Designing a minibinder against nucleoside 2-deoxyribosyltransferase

The target is nucleoside 2-deoxyribosyltransferase, an enzyme that transfers deoxyribose between nucleobases. Its site is a mostly helical surface bordered by loops, and the binder is an 84-residue helical miniprotein. All structures and binding outcomes here are computed predictions, not measurements.

Target sequence: MMKFFVSGKVGVEGDVRAAMKALRAAGHEITFDWTTIDHLRPYDENAAASREAAVKESRGVKDADVLIVLSHDRGVGMYVELGIAIGSGVPVRVVTNVESRTMFFHHPLVKKVDSLEEILKEFEK

Starting binder: SFPLDPDDEADVEKLLDQVVLASMQLAKEIAEDEADDVIAKFKIAANEDIETDEEEKAVLRELNRLFDEDYPFMERERRRRGHH

The predicted pose of the binder on its target:
Amino acid sequence: MMKFFVSGKVGVEGDVRAAMKALRAAGHEITFDWTTIDHLRPYDENAAASREAAVKESRGVKDADVLIVLSHDRGVGMYVELGIAIGSGVPVRVVTNVESRTMFFHHPLVKKVDSLEEILKEFEK
Amino acid sequence: SFPLDPDDEADVEKLLDQVVLASMQLAKEIAEDEADDVIAKFKIAANEDIETDEEEKAVLRELNRLFDEDYPFMERERRRRGHH
């Protein structure tokens, strides 16, 4: 059993939820399901809930055994989560052929993989 | 048309590297209660909808501004290494 955080952005929540379902079916845990924060925009109108969600999301990455990054076209939240994982010593698996826009995709903790199935196989009991 | 200033593209890569570095430092401080407020501001700003390169750059600049103003440890580290 391993603990995972699955990163993605608004607009690909279906892919994120599918990944979480597959990880749970394989006997793993999810540290925090951030897809619940979609209903908090505009964040200024939901300030207390947004603060709580942001703290839980950040702690969810730090407390994970592995950060999974699903590829997406745009979004800065992924890079913040990448930094939190690296700074916490949490291995990162990036499911994509996304171009390296930061030198930190080449950090020793970060590995690009072709699919979620590779991650499931890697962390199988 | 695309700007003739190559600093726009180099700016984005540098801004991204700086955001990742800032996030790495915030991770070391997540256990502190005071860091929760900084982390929340940072994550909320990072979660803006981004549709254009201009919007992305604006979010990256805001994150760097927030980090510089609200996280004295990272400002102190930048001063110690600012001779790069």
């Amino acid at each position: 059993m391993m603990k995972f955080f699955v990163s993605g952005k608004v607009g690909v929540e279906g892919d994120v939820r599918a990944a979480m379902k597959a990880l749970r079916a394989a006997g793993h845990e999810i540290t925090f399901d951030w897809t619940t924060i979609d209903h908090l925009r505009p964040y200024d109108e939901n300030a207390a809930a947004s603060r709580e969600a942001a703290v839980k999301e950040s702690r969810g990455v730090k407390d994970a055994d592995v950060l999974i990054v699903l590829s997406h076209d745009r979004g800065v939240g992924m890079y913040v989560e990448l930094g939190i994982a690296i700074g916490s010593g949490v291995p990162v698996r990036v499911v994509t052929n996304v171009e390296s826009r930061t030198m930190f995709f080449h950090h020793p903790l970060v590995k690009k993989v072709d699919s979620l199935e590779e991650i499931l196989k890697e962390f199988e009991k | 048309s695309f700007p003739l200033d190559p600093d726009d593209e180099a700016d984005v890569e540098k801004l991204l590297d700086q955001v990742v570095l800032a996030s790495m430092q915030l991770a070391k401080e997540i256990a502190e209660d005071e860091a929760d407020d900084v982390i929340a501001k940072f994550k909320i700003a990072a979660n803006e909808d981004i549709e254009t390169d201009e919007e992305e750059k604006a979010v990256l600049r805001e994150l760097n501004r927030l980090f510089d103003e609200d996280y004295p440890f990272m400002e102190r580290e930048r001063r110690r290494r600012g001779h790069h």

The site mixes nonpolar target residues (Val76, Tyr79, Val80, Ile84, Phe104) with charged ones (Arg51, Glu57, Arg59, Glu81, Arg101). Each step substitutes binder residues in the reference, the best design so far, and is discarded unless it becomes the new reference.

1. For the variant with p.Lys43Asp and p.Asn47Tyr, predicted affinity is much lower than the reference's. Lys43, in binder helix 2, forms salt bridges with target Glu57 and Glu81, which aspartate cannot keep. Tyr47 trades a backbone hydrogen bond with target Arg41 for contact with Val76, and binder Ala46 loses its backbone bond to target Gly77. Either substitution could be responsible.

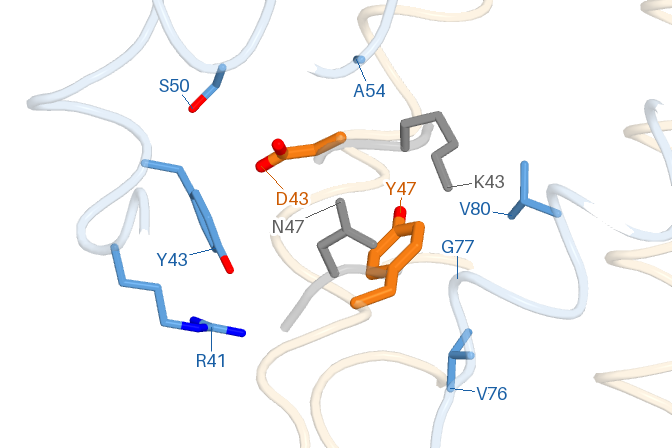
p.Lys43Asp and p.Asn47Tyr near target Arg41, Tyr43 and Val76, with old side chains gray, new ones orange and target residues blue. The close-ups each come from a single predicted structure, whose polar contacts are dashed; the discussion ignores those that don't recur across predictions.

2. The predicted binding outcome for p.Asp5Asn with p.Glu13Arg is a gain. Position 5 makes no stable contact. In helix 1, Glu13 only grazes target Arg101, whereas Arg13 lies against it. Arginines can stack despite their like charges, which may help here. This variant becomes the reference.

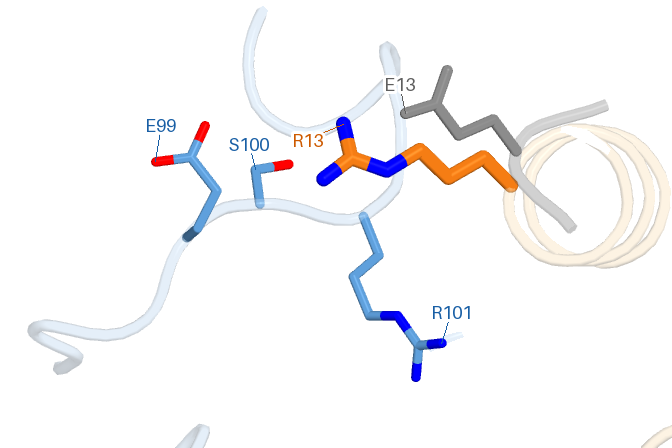
p.Glu13Arg beside target Ser100 and Arg101.

3. Set against the reference, p.Ile39Pro with p.Leu63Met shows far inferior modelled binding. Met63, in helix 3, meets target Val76 more fully, but the binder shifts, and its Asp36 and Lys43 lose salt bridges to target Arg59 and Glu57. Proline lacks a backbone amide hydrogen and may distort helix 2.

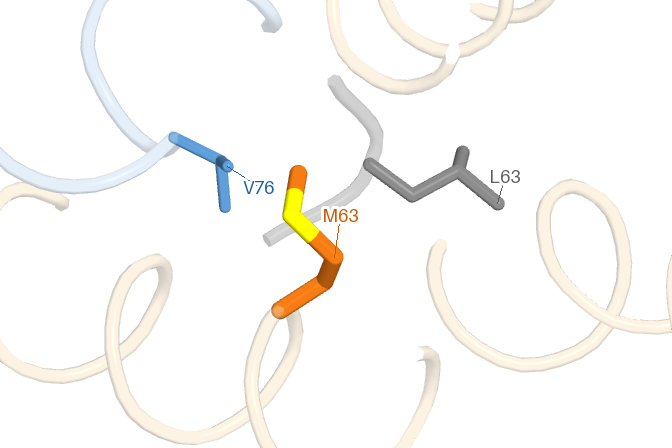
p.Leu63Met near target Val76, with the old binder laid onto the new pose.

4. Between the reference and p.Asp33Glu with p.Lys43Leu, the better predicted binder is the variant. Position 33 stays off the target. Leu43 gives up lysine's salt bridges and nestles among target Ala54, Glu57, Ser58 and Val80. Nonpolar packing may be worth more here than ion pairs, which are costly to desolvate. Both substitutions enter the reference.

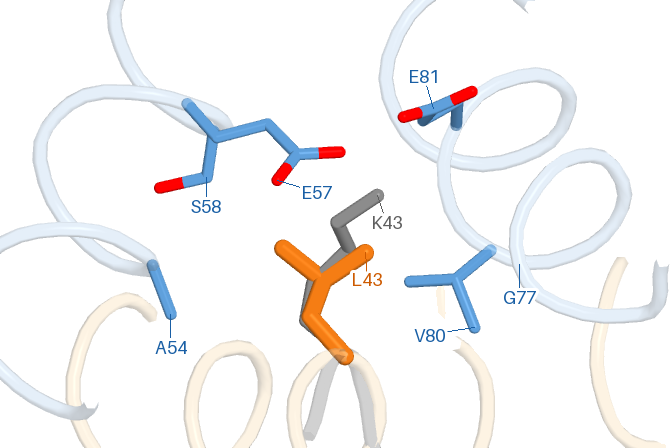
p.Lys43Leu among target Ala54, Glu57, Val80 and Glu81.

5. With p.Ala27Phe and p.Asp49Gln, predicted affinity is much lower. Ala27, in helix 1, sits against target Ile84 and Gly87; phenylalanine leaves Gly87 and reaches Lys62, while binder Phe42 loses target Val80. Loop position 49 is peripheral before and after, so the likelier cause is a ring too large for a close approach.

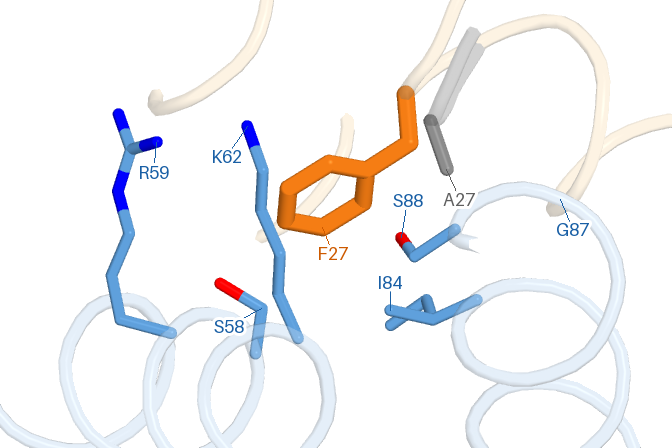
p.Ala27Phe near target Lys62, Ile84 and Gly87.

6. For p.Arg13Glu with p.Glu48Gln, the computed outcome is a loss of binding. Glu13 withdraws from target Arg101, and loop residue Gln48 loosens contact with target Tyr43. Together with step 2, this suggests that arginine suits position 13 better than glutamate, although neither step isolates it.

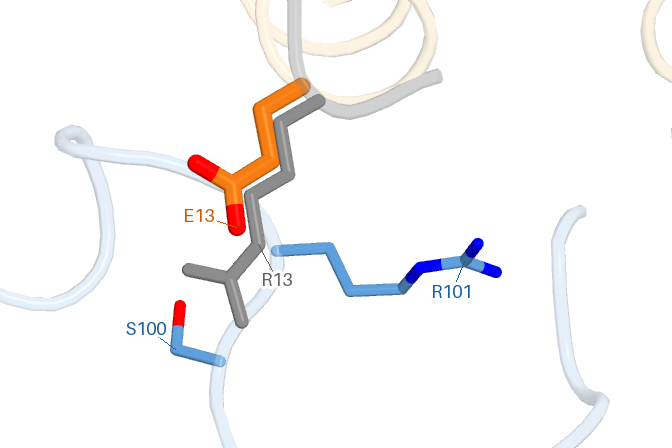
p.Arg13Glu beside target Ser100 and Arg101.

7. Compared with the reference, p.Asp17Glu with p.Leu43Phe is far inferior in predicted binding. The longer Glu17, in helix 1, keeps a hydrogen bond to the target Met103 backbone but loses the one to Thr102. Phe43 retains leucine's neighbors and adds target Ile84. Crowding at 43 or poorer geometry at 17 could outweigh that extra contact.

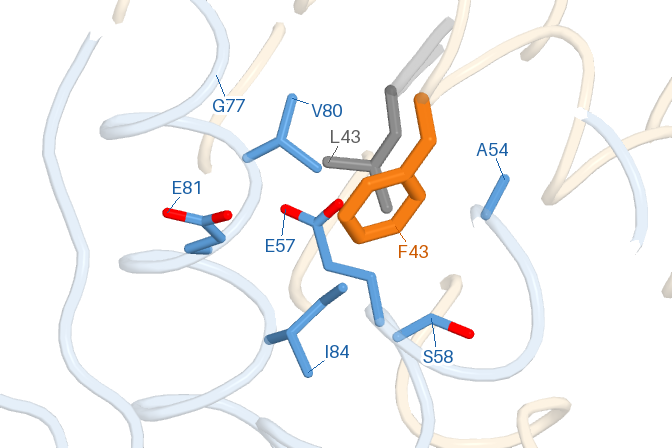
p.Leu43Phe among target Ala54, Ser58, Val80 and Ile84.

8. Of the reference and p.Glu9Ser with p.Glu48Ser, neither is the better predicted binder. The serines give up a salt bridge to target Arg101 and contact with target Tyr43, respectively. Both interactions appear dispensable, perhaps because water competes for them at the rim.

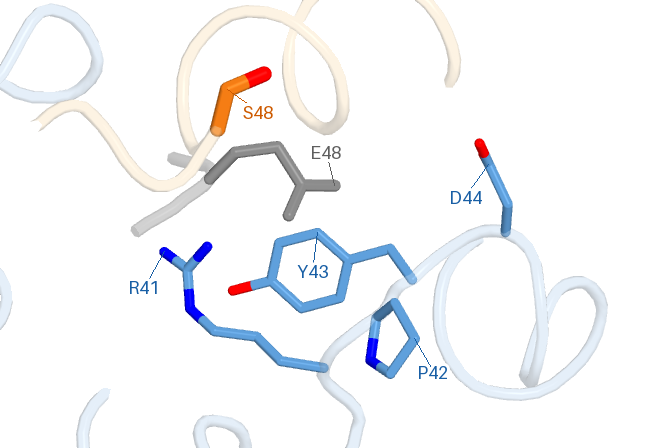
p.Glu48Ser near target Arg41 and Tyr43.

9. For p.Val12Asn with p.Leu16Tyr, expected affinity is lower. In helix 1, Tyr16 keeps leucine's contacts with target Tyr79 and Arg101 and adds a hydrogen bond to the latter. However, Asn12 loses valine's light touch on that arginine, and binder Glu9 and Arg13 also let go. The new bond apparently fails to compensate.

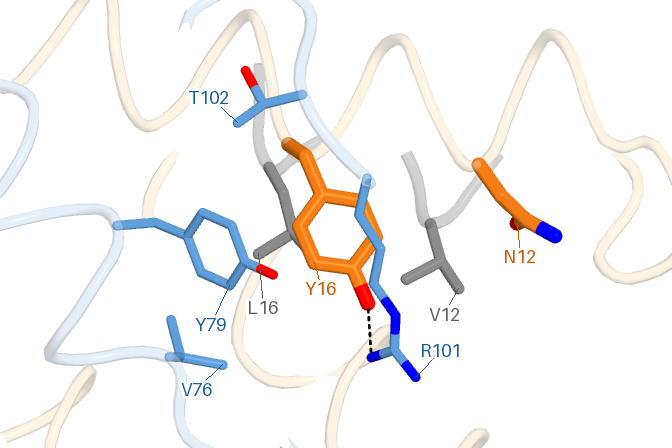
p.Val12Asn and p.Leu16Tyr near target Tyr79 and Arg101.

10. The modelled binding outcome for p.Ile39Val with p.Glu48Lys is a loss. The shorter Val39 recedes from target Ile84, and Lys48 leaves target Tyr43. Since serine at 48 was tolerated, the cause may be thinner packing at 39, or a positive charge placed near target Lys9 and Arg41.

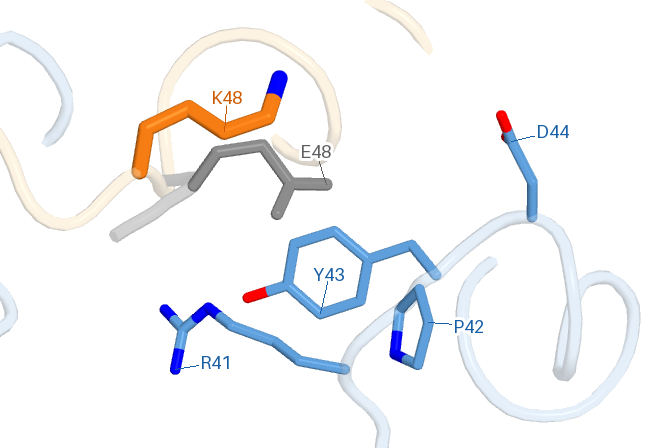
p.Glu48Lys near target Arg41, Tyr43 and Asp44.

11. Set against the reference, p.Val12Leu with p.Leu21Ile is indistinguishable in predicted binding. Both helix 1 positions stay aliphatic, with 12 brushing target Arg101 and 21 resting on target Phe104. Binder Glu9 and Arg13 again release Arg101, so that loss alone probably does not explain step 9.

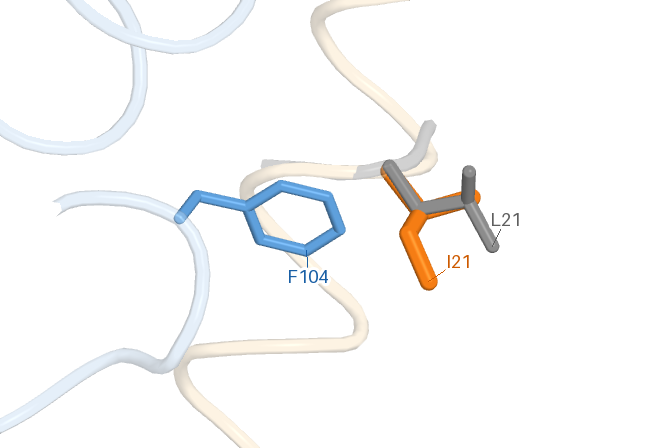
p.Leu21Ile beside target Phe104.

12. Between the reference and the variant with p.Ile30Met, p.Asp36Val, p.Asn64Ala and p.Phe67Tyr, the better predicted binder is the variant. Loop residue Ile30 has no stable contact in the reference, whereas flexible Met30 lies along target Ser58, Arg59 and Lys62. Val36 keeps contact with target Val55 but forfeits the Arg59 salt bridge. Positions 64 and 67 remain off the interface. Added nonpolar packing plausibly helps, though no substitution is isolated. All four enter the reference.

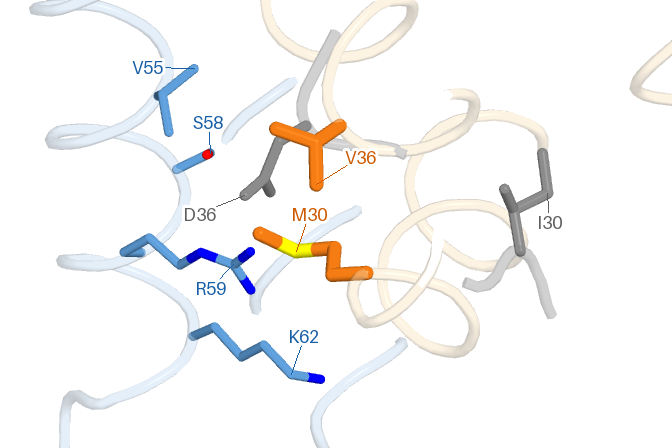
p.Ile30Met and p.Asp36Val near target Val55, Arg59 and Lys62, with the old binder laid onto the new pose.

13. With p.Leu16Ile, p.Met24Leu, p.Phe42Met and p.Asp49Val, predicted affinity is similar to the reference's. Ile16 adds target Thr102, Leu24 loses Phe104 but keeps Gly83, Ile86 and Gly87, and Met42 still covers Val80. Val49 only skims target Val10. The nonpolar swaps seem tolerated, though gains and losses may cancel.

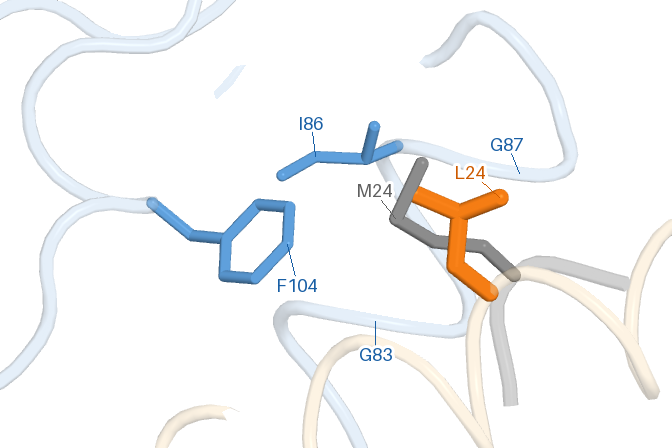
p.Met24Leu near target Gly83, Ile86, Gly87 and Phe104.

14. For p.Val12Asp with p.Ile50Val, the predicted binding outcome is a loss. Loop residue Val50 gains a backbone hydrogen bond with target Lys9 but no longer reaches Val76. Asp12 leaves target Arg101 despite its opposite charge. Either lost packing at 50 or polarity at 12, as in step 9, could account for this.

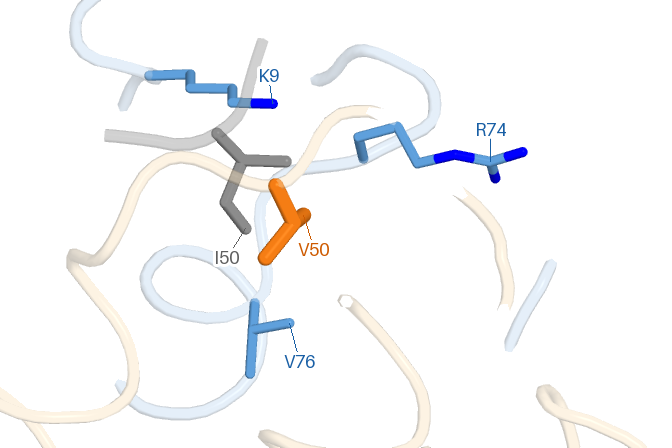
p.Ile50Val near target Lys9, Arg74 and Val76.

15. Compared with the reference, p.Leu15Ile with p.Glu32Asn is indistinguishable in computed binding. Neither position, in helix 1 and the following loop, engages the target before or after. Elsewhere, binder Val19 gains target Tyr79 and Val80, while binder Glu56 loses its salt bridge to target Arg74.

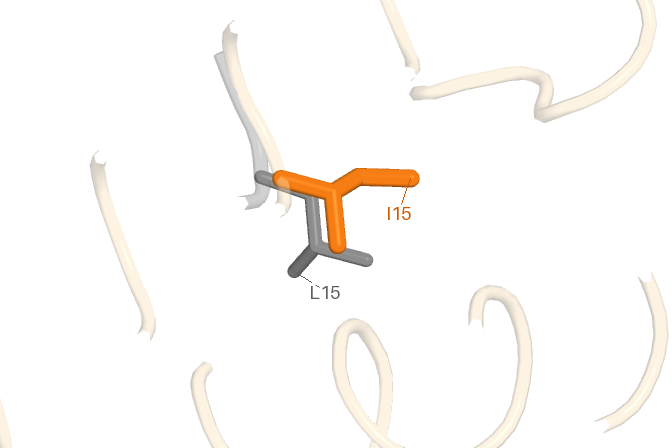
p.Leu15Ile, with no target residue close enough to draw.

16. Of the reference and p.Lys14Ile with p.Asp70Tyr, neither is predicted to bind better. These positions in helices 1 and 3 make no lasting target contact, so their added hydrophobic surface presumably finds no partner.

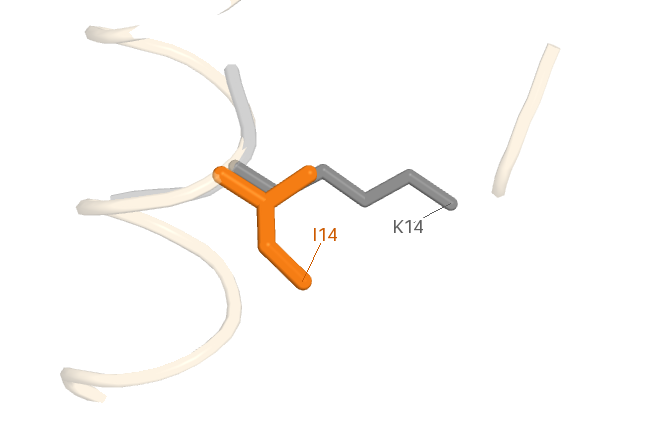
p.Lys14Ile, with no target residue close enough to draw.

17. For p.Leu43Gln with p.Glu48Gly, predicted affinity is lower. Gln43 hydrogen-bonds to target Ser58 but loses Val80, while Gly48 abandons target Tyr43. The result fits a preference for compact nonpolar packing at 43, although glycine may also loosen the loop.

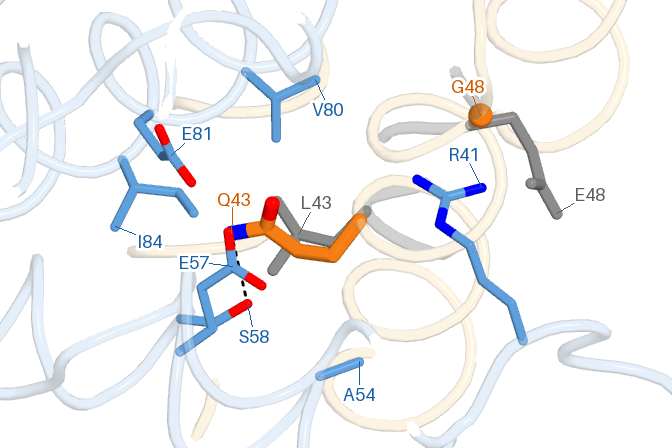
p.Leu43Gln and p.Glu48Gly near target Arg41, Ser58 and Val80.

18. The predicted binding outcome for p.Asp17Asn with p.Ser23Asp is a large loss. The variant cannot be placed reliably, so its contacts are unknown. In the reference, Asp17 hydrogen-bonds to target Thr102 and Met103, and Ser23 fits against target Val80 and Gly83. Burying a charge at 23 could be costly, as could neutralizing 17.

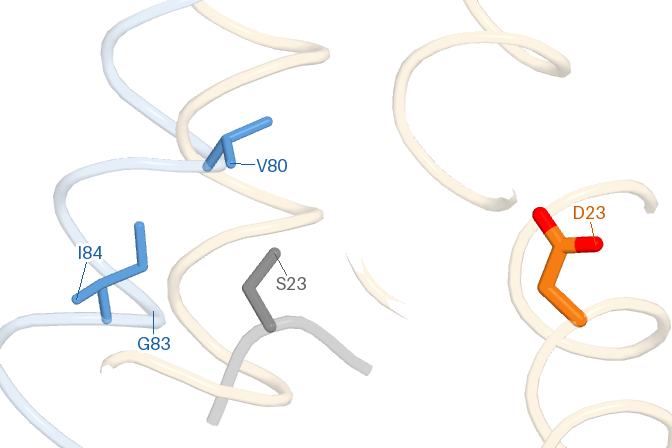
p.Ser23Asp near target Val80, Gly83 and Ile84, with the variant laid onto the earlier design's pose.

The best design is that of step 12, combining p.Asp5Asn, p.Glu13Arg, p.Ile30Met, p.Asp33Glu, p.Asp36Val, p.Lys43Leu, p.Asn64Ala and p.Phe67Tyr. It is predicted to bind far better than the starting design, through a confidently modelled interface.

Final binder: SFPLNPDDEADVRKLLDQVVLASMQLAKEMAEEEAVDVIAKFLIAANEDIETDEEEKAVLRELARLYDEDYPFMERERRRRGHH

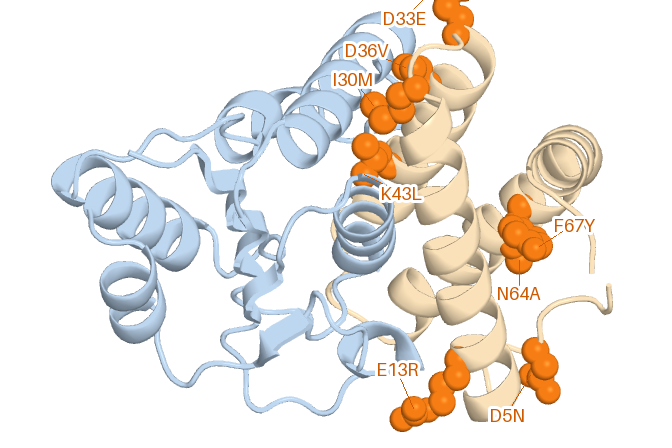
The final complex, with the target pale blue, the binder pale orange and side chains differing from the start as orange spheres.

Because substitutions always come in groups, the preferences at single positions remain inferences. The predictions favor a nonpolar core, with binder positions 16, 20, 21 and 24 covering target Tyr79, Ile86 and Phe104, and positions 42, 46, 59 and 60 covering target Val76 and Val80. They favor leucine at 43, methionine at 30 with valine at 36, and isoleucine at 39 and 50. Small Ser23 and Ala27 suit the close approach to target Gly83 and Gly87. Among polar residues, they favor keeping Asp17 against target Thr102 and Met103, and Arg13 beside target Arg101.

The predictions argue against bulk at 27, charge at 23, proline at 39, polar residues at 12, and aspartate, glutamine or phenylalanine at 43. On this target, well-fitted packing generally appears to count for more than an extra salt bridge or hydrogen bond.